# Mutating a minibinder against a NifU N-terminal domain protein

The target was the NIF system FeS cluster assembly NifU N-terminal domain-containing protein from Gammaproteobacteria.

Target sequence: MDAGILDYSGEVRHRFETAPRHGRVLAQAHERLAGGAGEPRRGVRVEFEARVRGGRILECRFRAYGCPHVIAAASWVAEHAEGRALDELDWLDPRALAATLEAPAHKLGNLLVVEDAFRACVAGKPAAAG

Starting binder: MSLVDALREAGFSEDDIKAAELAIDILLKKNNGKFTRKSVRKELKDVIAEINPDEDEEDVYFKVFNIQNYVMEELESR

Backbone model:
Amino acid sequence: MDAGILDYSGEVRHRFETAPRHGRVLAQAHERLAGGAGEPRRGVRVEFEARVRGGRILECRFRAYGCPHVIAAASWVAEHAEGRALDELDWLDPRALAATLEAPAHKLGNLLVVEDAFRACVAGKPAAAG
Amino acid sequence: MSLVDALREAGFSEDDIKAAELAIDILLKKNNGKFTRKSVRKELKDVIAEINPDEDEEDVYFKVFNIQNYVMEELESR
Repeated sequence: MDAGILDYSGEVRHRFETAPRHGRVLAQAHERLAGGAGEPRRGVRVEFEARVRGGRILECRFRAYGCPHVIAAASWVAEHAEGRALDELDWLDPRALAATLEAPAHKLGNLLVVEDAFRACVAGKPAAAG
Repeated sequence: MSLVDALREAGFSEDDIKAAELAIDILLKKNNGKFTRKSVRKELKDVIAEINPDEDEEDVYFKVFNIQNYVMEELESR
């Protein structure tokens, strides 16, 4: 039974309910990037992990705590990051994403947290191989 | 990192963590340990209702989907 979700777009409901790209990447430490943003006490925390090779993202996954728009946005970003170069960021536009998800204006701040988390991930340094 | 550590780091309450652990125990005993996203949600909903029966239904709905993702990750790793 789907109580209370009727106020969200079909895209948001799908991504919230199935969470494509949730989890961690399986990668050697020197090929793995990670980063996050937000605070759970403020109702949103997002973390991304990426497996990278030759400056390109081969796999991207997320973990998150938040409302359906946060989960859907993080899922969308992780999915659309795959295949892109680490310095290719023009595809990530929180306002355009809000429109795609039909997110109301007061949710833009939450999508900015998703963007911050992704930028922290791709700006990170891979761990040294142990 | 353990499931408990991951959930605590993500900001889930101790009751949420307890619910996730109990649901996993139940799921591992049922159907020879087989599970689906739907069965995970069912067990989480049942356990959360047992732990806190007065919690708002909409809050439980969103909580179940948030916790489900971590439970799925844990079950798939075993």

All structures and binding effects described here were computed, and none was measured.

## The binder's helices 1 and 4

The first variant changed Asn66 to Gln and Tyr70 to Met in helix 4. Asn66 had hydrogen-bonded to the target's Gly66 backbone, while Tyr70 had rested against the target's His22 and Arg63 and bonded to its Ala64 backbone. The variant ranked lower. Its placement on the target was too uncertain to read contacts from.

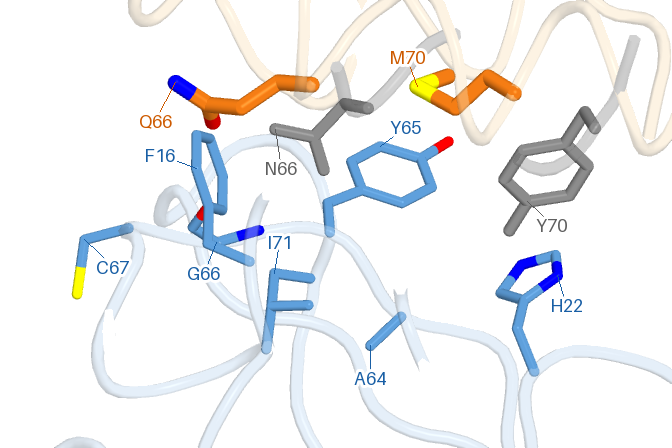
Asn66 to Gln and Tyr70 to Met near the target's Phe16, His22 and Gly66, with old side chains gray, new ones orange and target residues blue. In every panel, a dashed line is a polar contact in that particular model; the description keeps to bonds found in a majority of the models.

Next came Ala10 to Pro in helix 1 and Glu58 to Lys in helix 4. Ala10 had grazed the target's Pro40, Arg45 and Tyr65, and Glu58 its Gly4. Predicted affinity held steady. Proline settled against the target's Arg45, while lysine stayed peripheral.

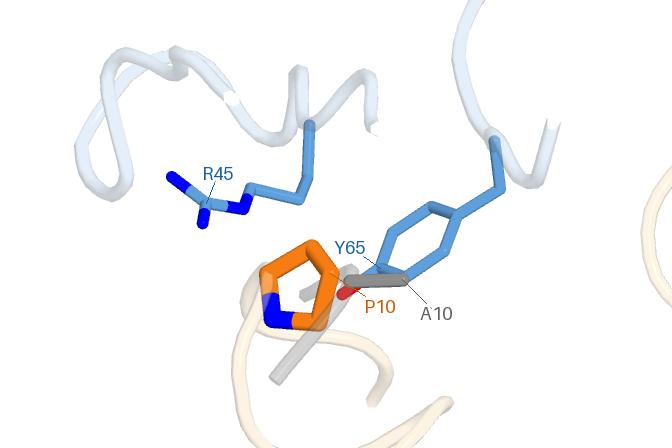
Ala10 to Pro near the target's Arg45 and Tyr65, with the old binder laid onto the new pose.

Met1 to Gly was paired with Phe62 to Tyr. The terminal methionine had brushed the target's Arg24, and Phe62, in helix 4, had lain against its Phe16 and Pro68. The pair ranked about level. Glycine made no lasting contact, while tyrosine kept the ring's partners and added packing and a hydrogen bond with the target's Tyr8.

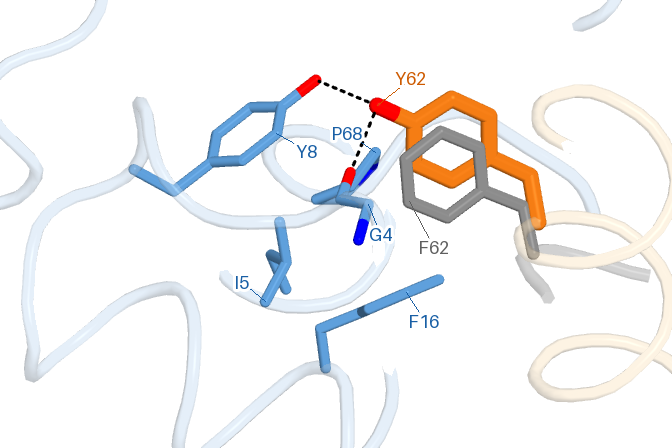
Phe62 to Tyr among the target's Tyr8, Phe16 and Pro68.

Ala10 to Leu enlarged the side chain that had skimmed the target's Pro40, Arg45 and Tyr65. This was predicted to boost binding greatly, and the variant became the running best. Leucine reached the target's Glu47, Arg63 and Ala64, probably filling space that alanine left empty: even charged side chains offer nonpolar stems to pack against. The binder's Tyr61 also gained contact with the target's Phe16 and Glu17, and Tyr70 bonded to the target's His22.

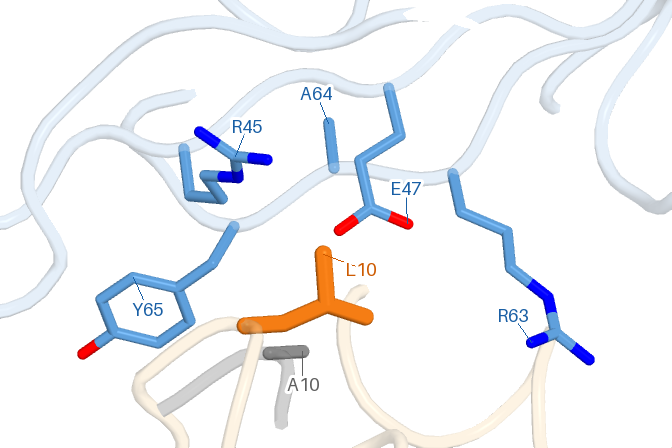
Ala10 to Leu beside the target's Glu47, Arg63 and Ala64.

## Around the target's Arg63 and Arg45

Glu73 to Ile, in helix 4, replaced a residue that had formed a salt bridge with the target's Arg63. Predicted affinity fell. Isoleucine only brushed the target's His22, and the lost charge pairing was the likely cost.

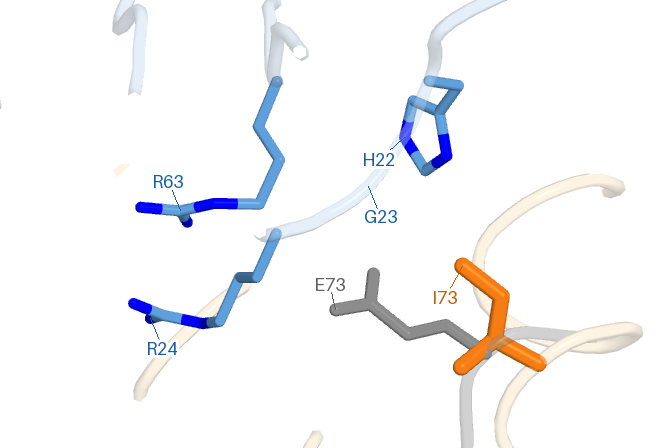
Glu73 to Ile near the target's His22 and Arg63.

Glu73 to Lys reversed the charge of that same salt-bridging residue. It was predicted to weaken binding sharply. Lysine leaned on the target's His22 but sat near its Arg61, and several of the binder's other contacts loosened. Repulsion probably compounded the loss of the bridge.

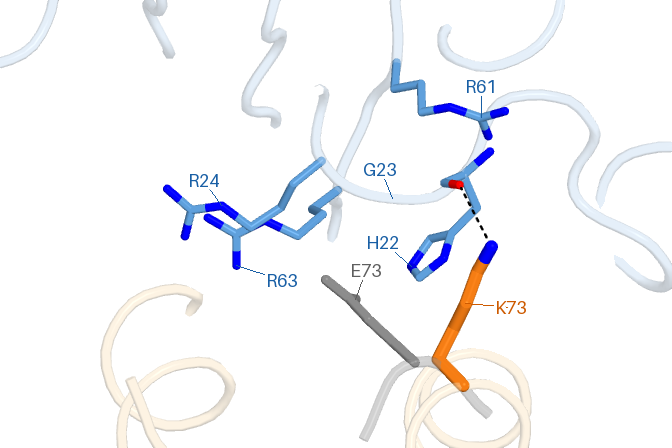
Glu73 to Lys near the target's His22, Arg61 and Arg63.

In helix 1, Glu9 to Leu altered a residue only lightly touching the target's Pro40 and Arg45. The ranking hardly moved. Leucine was equally marginal, suggesting that this position contributed little.

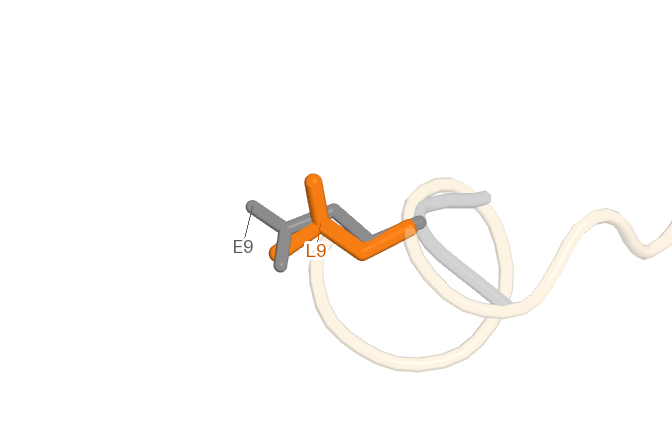
Glu9 to Leu, with no target residue close enough to draw.

Another variant combined Leu10 to Gln with Glu58 to Val. Leu10 had nestled against the target's Glu47, Arg63 and Ala64, and Glu58 had by now come to rest on its Gly4. The result was a far poorer predicted binder. Glutamine merely skimmed leucine's site, valine grazed the target's Ala3, and the binder's Tyr61 and Tyr70 lost hydrogen bonds. Weaker nonpolar packing at position 10 was a plausible cause, though neither mutation was tested alone.

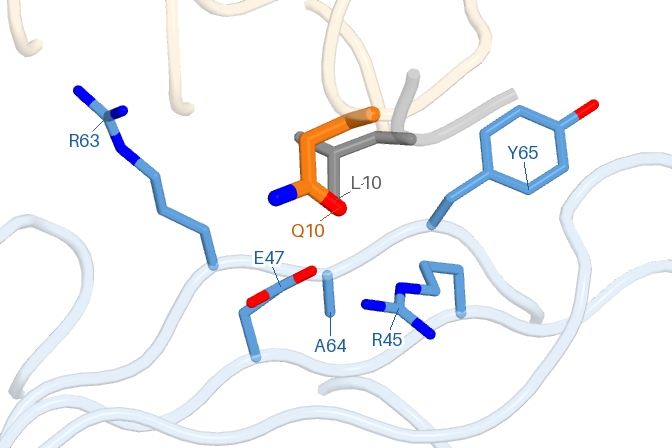
Leu10 to Gln near the target's Glu47, Arg63 and Ala64.

## The binder's aromatic side chains

Phe12 to Arg changed the loop residue lying against the target's Tyr65. Predicted affinity fell steeply. Arginine still reached that tyrosine, but the binder's Leu10 lost the target's Arg63, and Tyr70 its bond to the target's His22. A flexible, charged chain probably supported this region less well than a rigid ring.

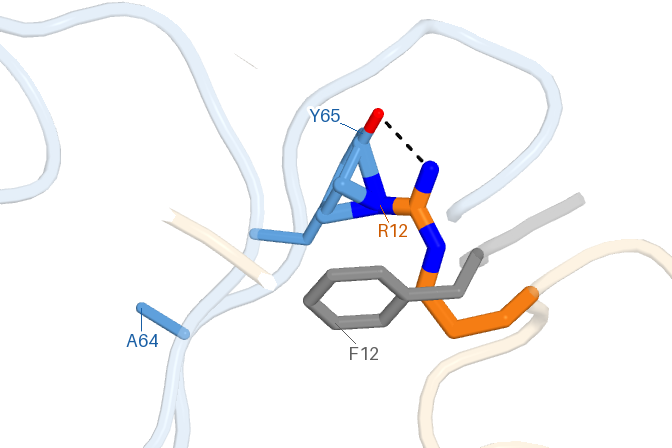
Phe12 to Arg beside the target's Ala64 and Tyr65.

Asn66 to Gln returned, now with Tyr70 to Phe. Asn66 had bonded to the target's Gly66 backbone, and Tyr70 had packed against the target's His22 and Arg63 while bonding to His22 and the Ala64 backbone. The pair was predicted to strengthen binding and joined Leu10 in the running best. Glutamine kept the backbone bond and reached the target's Phe16, while phenylalanine retained the packing without the hydroxyl's bonds. The contrast with Met70 suggested that the ring mattered, although that earlier variant also lacked Leu10.

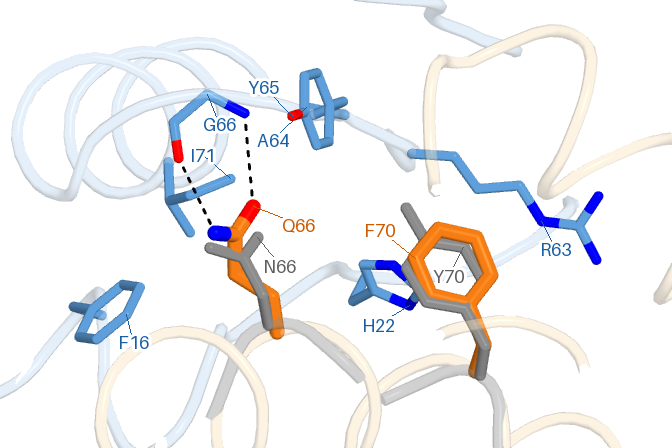
Asn66 to Gln and Tyr70 to Phe near the target's Phe16, His22, Arg63 and Gly66.

Tyr61 to Glu and Phe65 to Asp put acids into helix 4. Tyr61 had covered the target's Ile5 and Phe16 and bonded to its Glu17, while Phe65 had lain across the same Phe16 and Glu17. This variant ranked far lower. Glu61 made no stable contact, and Asp65 retained only the target's Phe16. Acids probably suited neither the nonpolar patch nor its neighboring glutamate.

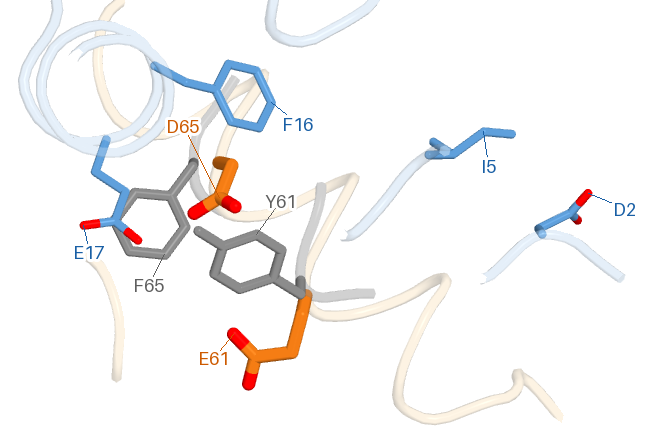
Tyr61 to Glu and Phe65 to Asp near the target's Ile5, Phe16 and Glu17.

Phe65 to Lys, alone, placed a positive charge where the ring had met the target's Phe16 and Glu17. It was predicted to diminish binding greatly. Lysine touched both but formed no salt bridge, and the binder's Tyr61 slipped off the target's Phe16. The site seemed to need a broad nonpolar face more than a complementary charge.

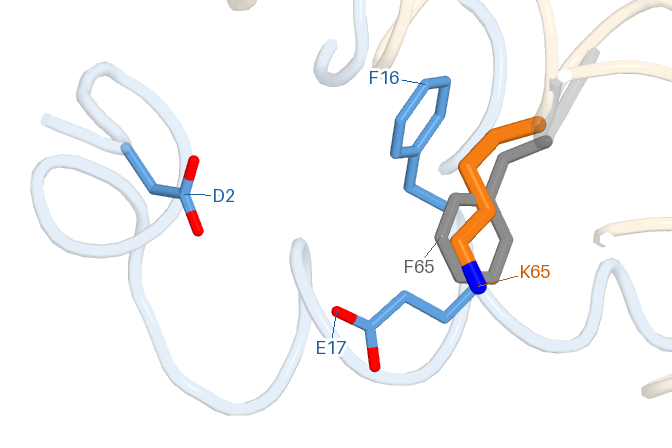
Phe65 to Lys against the target's Phe16 and Glu17.

## Helix 1, helix 3 and the aromatic contacts

Leu10 to Met swapped the side chain now seated among the target's Arg45, Glu47, Arg63 and Ala64. The variant was a poorer predicted binder. Methionine kept those neighbors and added the target's Tyr65, though the binder's Tyr61 lost the target's Phe16. The local contacts did not explain the drop; leucine's branched, less flexible shape may have fitted better.

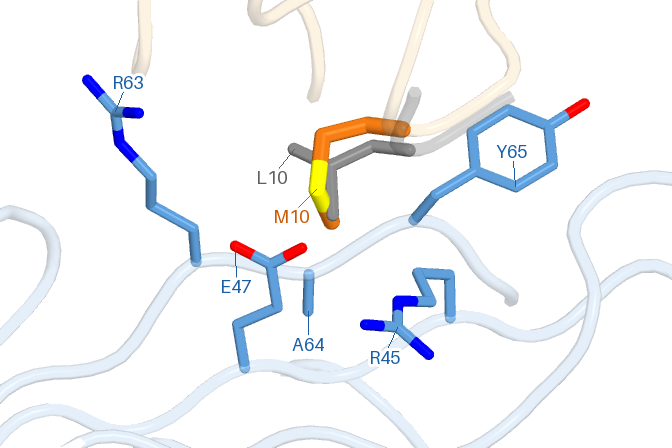
Leu10 to Met among the target's Arg45, Glu47, Arg63, Ala64 and Tyr65.

Arg37 to Thr shortened a helix 3 residue that had bonded to the backbone of the target's Glu17 and Thr18 and rested on the latter. Predicted affinity was essentially unchanged. Threonine fell out of contact, but new hydrogen bonds may have compensated: the binder's Gln68 reached the target's Glu17 backbone, and Glu73 reached the target's His22 and Gly23.

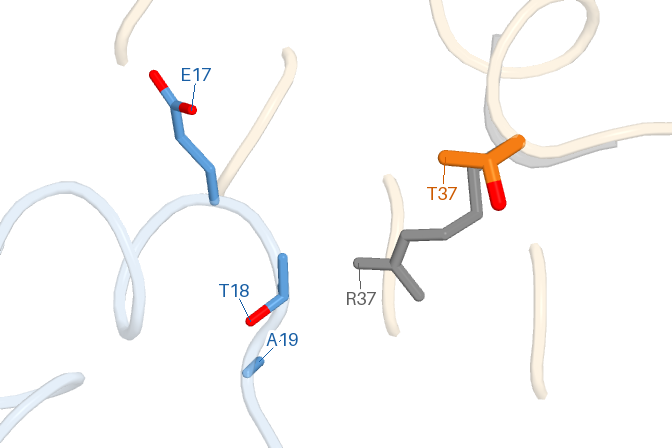
Arg37 to Thr near the target's Glu17, Thr18 and Ala19.

Ala6 to Asp added a charge in helix 1, where alanine had just reached the target's Arg63. Predicted affinity rose, and the mutation entered the running best. Aspartate formed salt bridges with the target's Arg24 and Arg63, the likely source of the gain. The binder's Glu73 now bonded to the target's His22 and Gly23 backbone.

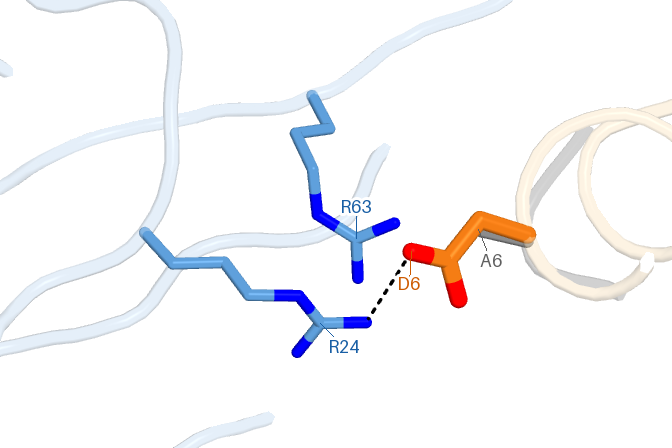
Asp in place of Ala6, beside the target's Arg24 and Arg63.

Phe12 to Asn was combined with Tyr61 to Leu. Phe12 had rested on the target's Tyr65, and Tyr61 had spanned its Ile5, Phe16 and Glu17, hydrogen-bonding to the last. The variant ranked lower. Asparagine still met the target's Tyr65, but leucine only grazed its Ile5. New backbone bonds from the binder's Arg41 and Gln66 apparently did not make up for the missing rings, whose separate costs were unresolved.

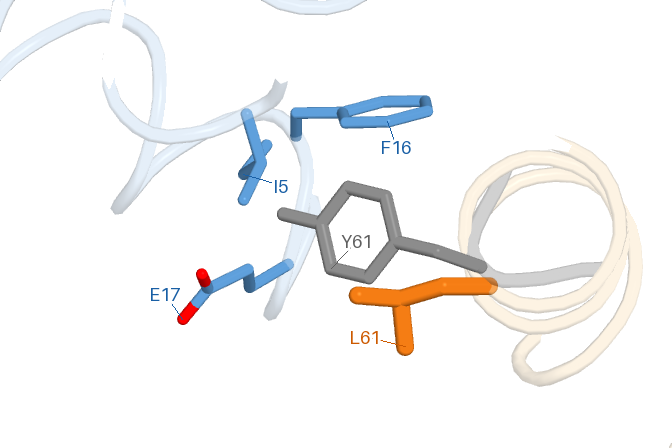
Tyr61 to Leu near the target's Ile5, Phe16 and Glu17.

Phe12 to Thr put a small polar residue in place of the ring against the target's Tyr65. It was predicted to weaken binding severely. Threonine held no contact, the binder's Leu10 lost the target's Glu47, and Tyr61 lost the target's Phe16 and Glu17. As with arginine, the disturbance spread, suggesting that Phe12 helped set the whole pose.

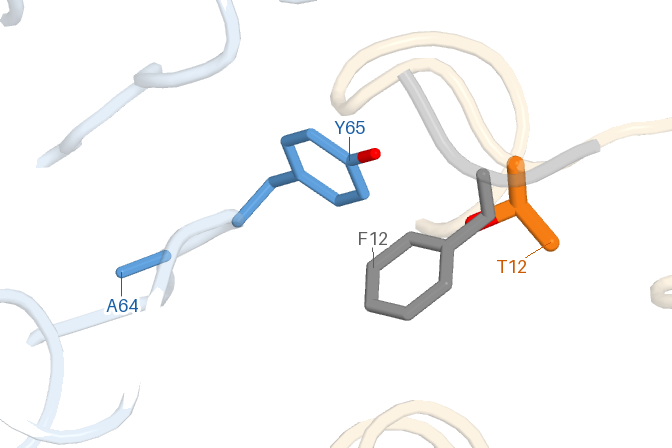
Phe12 to Thr near the target's Ala64 and Tyr65.

## What this target wants from a binder

The best design carried Ala6 to Asp, Ala10 to Leu, Asn66 to Gln and Tyr70 to Phe. It ranked far higher than the start, with a confidently predicted interface.

Final binder: MSLVDDLRELGFSEDDIKAAELAIDILLKKNNGKFTRKSVRKELKDVIAEINPDEDEEDVYFKVFQIQNFVMEELESR

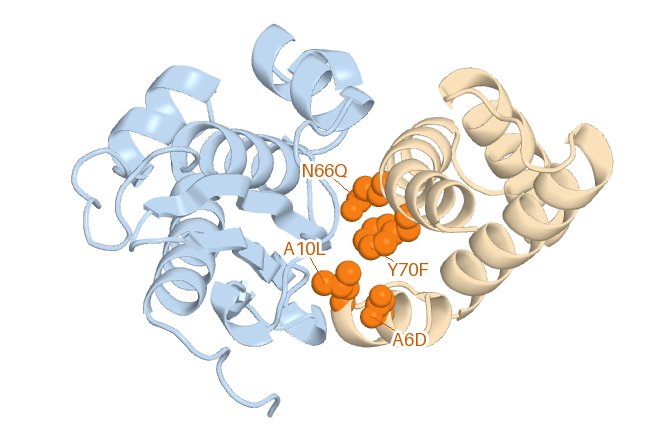
The final complex, with the target pale blue, the binder pale orange and the side chains that differ from the start as orange spheres.

The predictions favored leucine at binder position 10, against the target's Arg45, Glu47, Arg63 and Ala64, and phenylalanine at 12, against its Tyr65. They also favored rings at binder positions 61, 62 and 65 around the target's Phe16, though position 61 was only changed in pairs. Gln66 and Phe70 were favored together, the first bonding to the target's Gly66 backbone and the second lying against its His22 and Arg63. Acids were preferred at binder positions 6 and 73, by the target's Arg24, Arg63 and His22.

The predictions argued against positive charge at binder positions 12, 65 and 73, against giving up the ring at 12 or the acid at 73, and against alanine or methionine in place of Leu10. The binder's Glu9 and Arg37 each tolerated the replacement tried.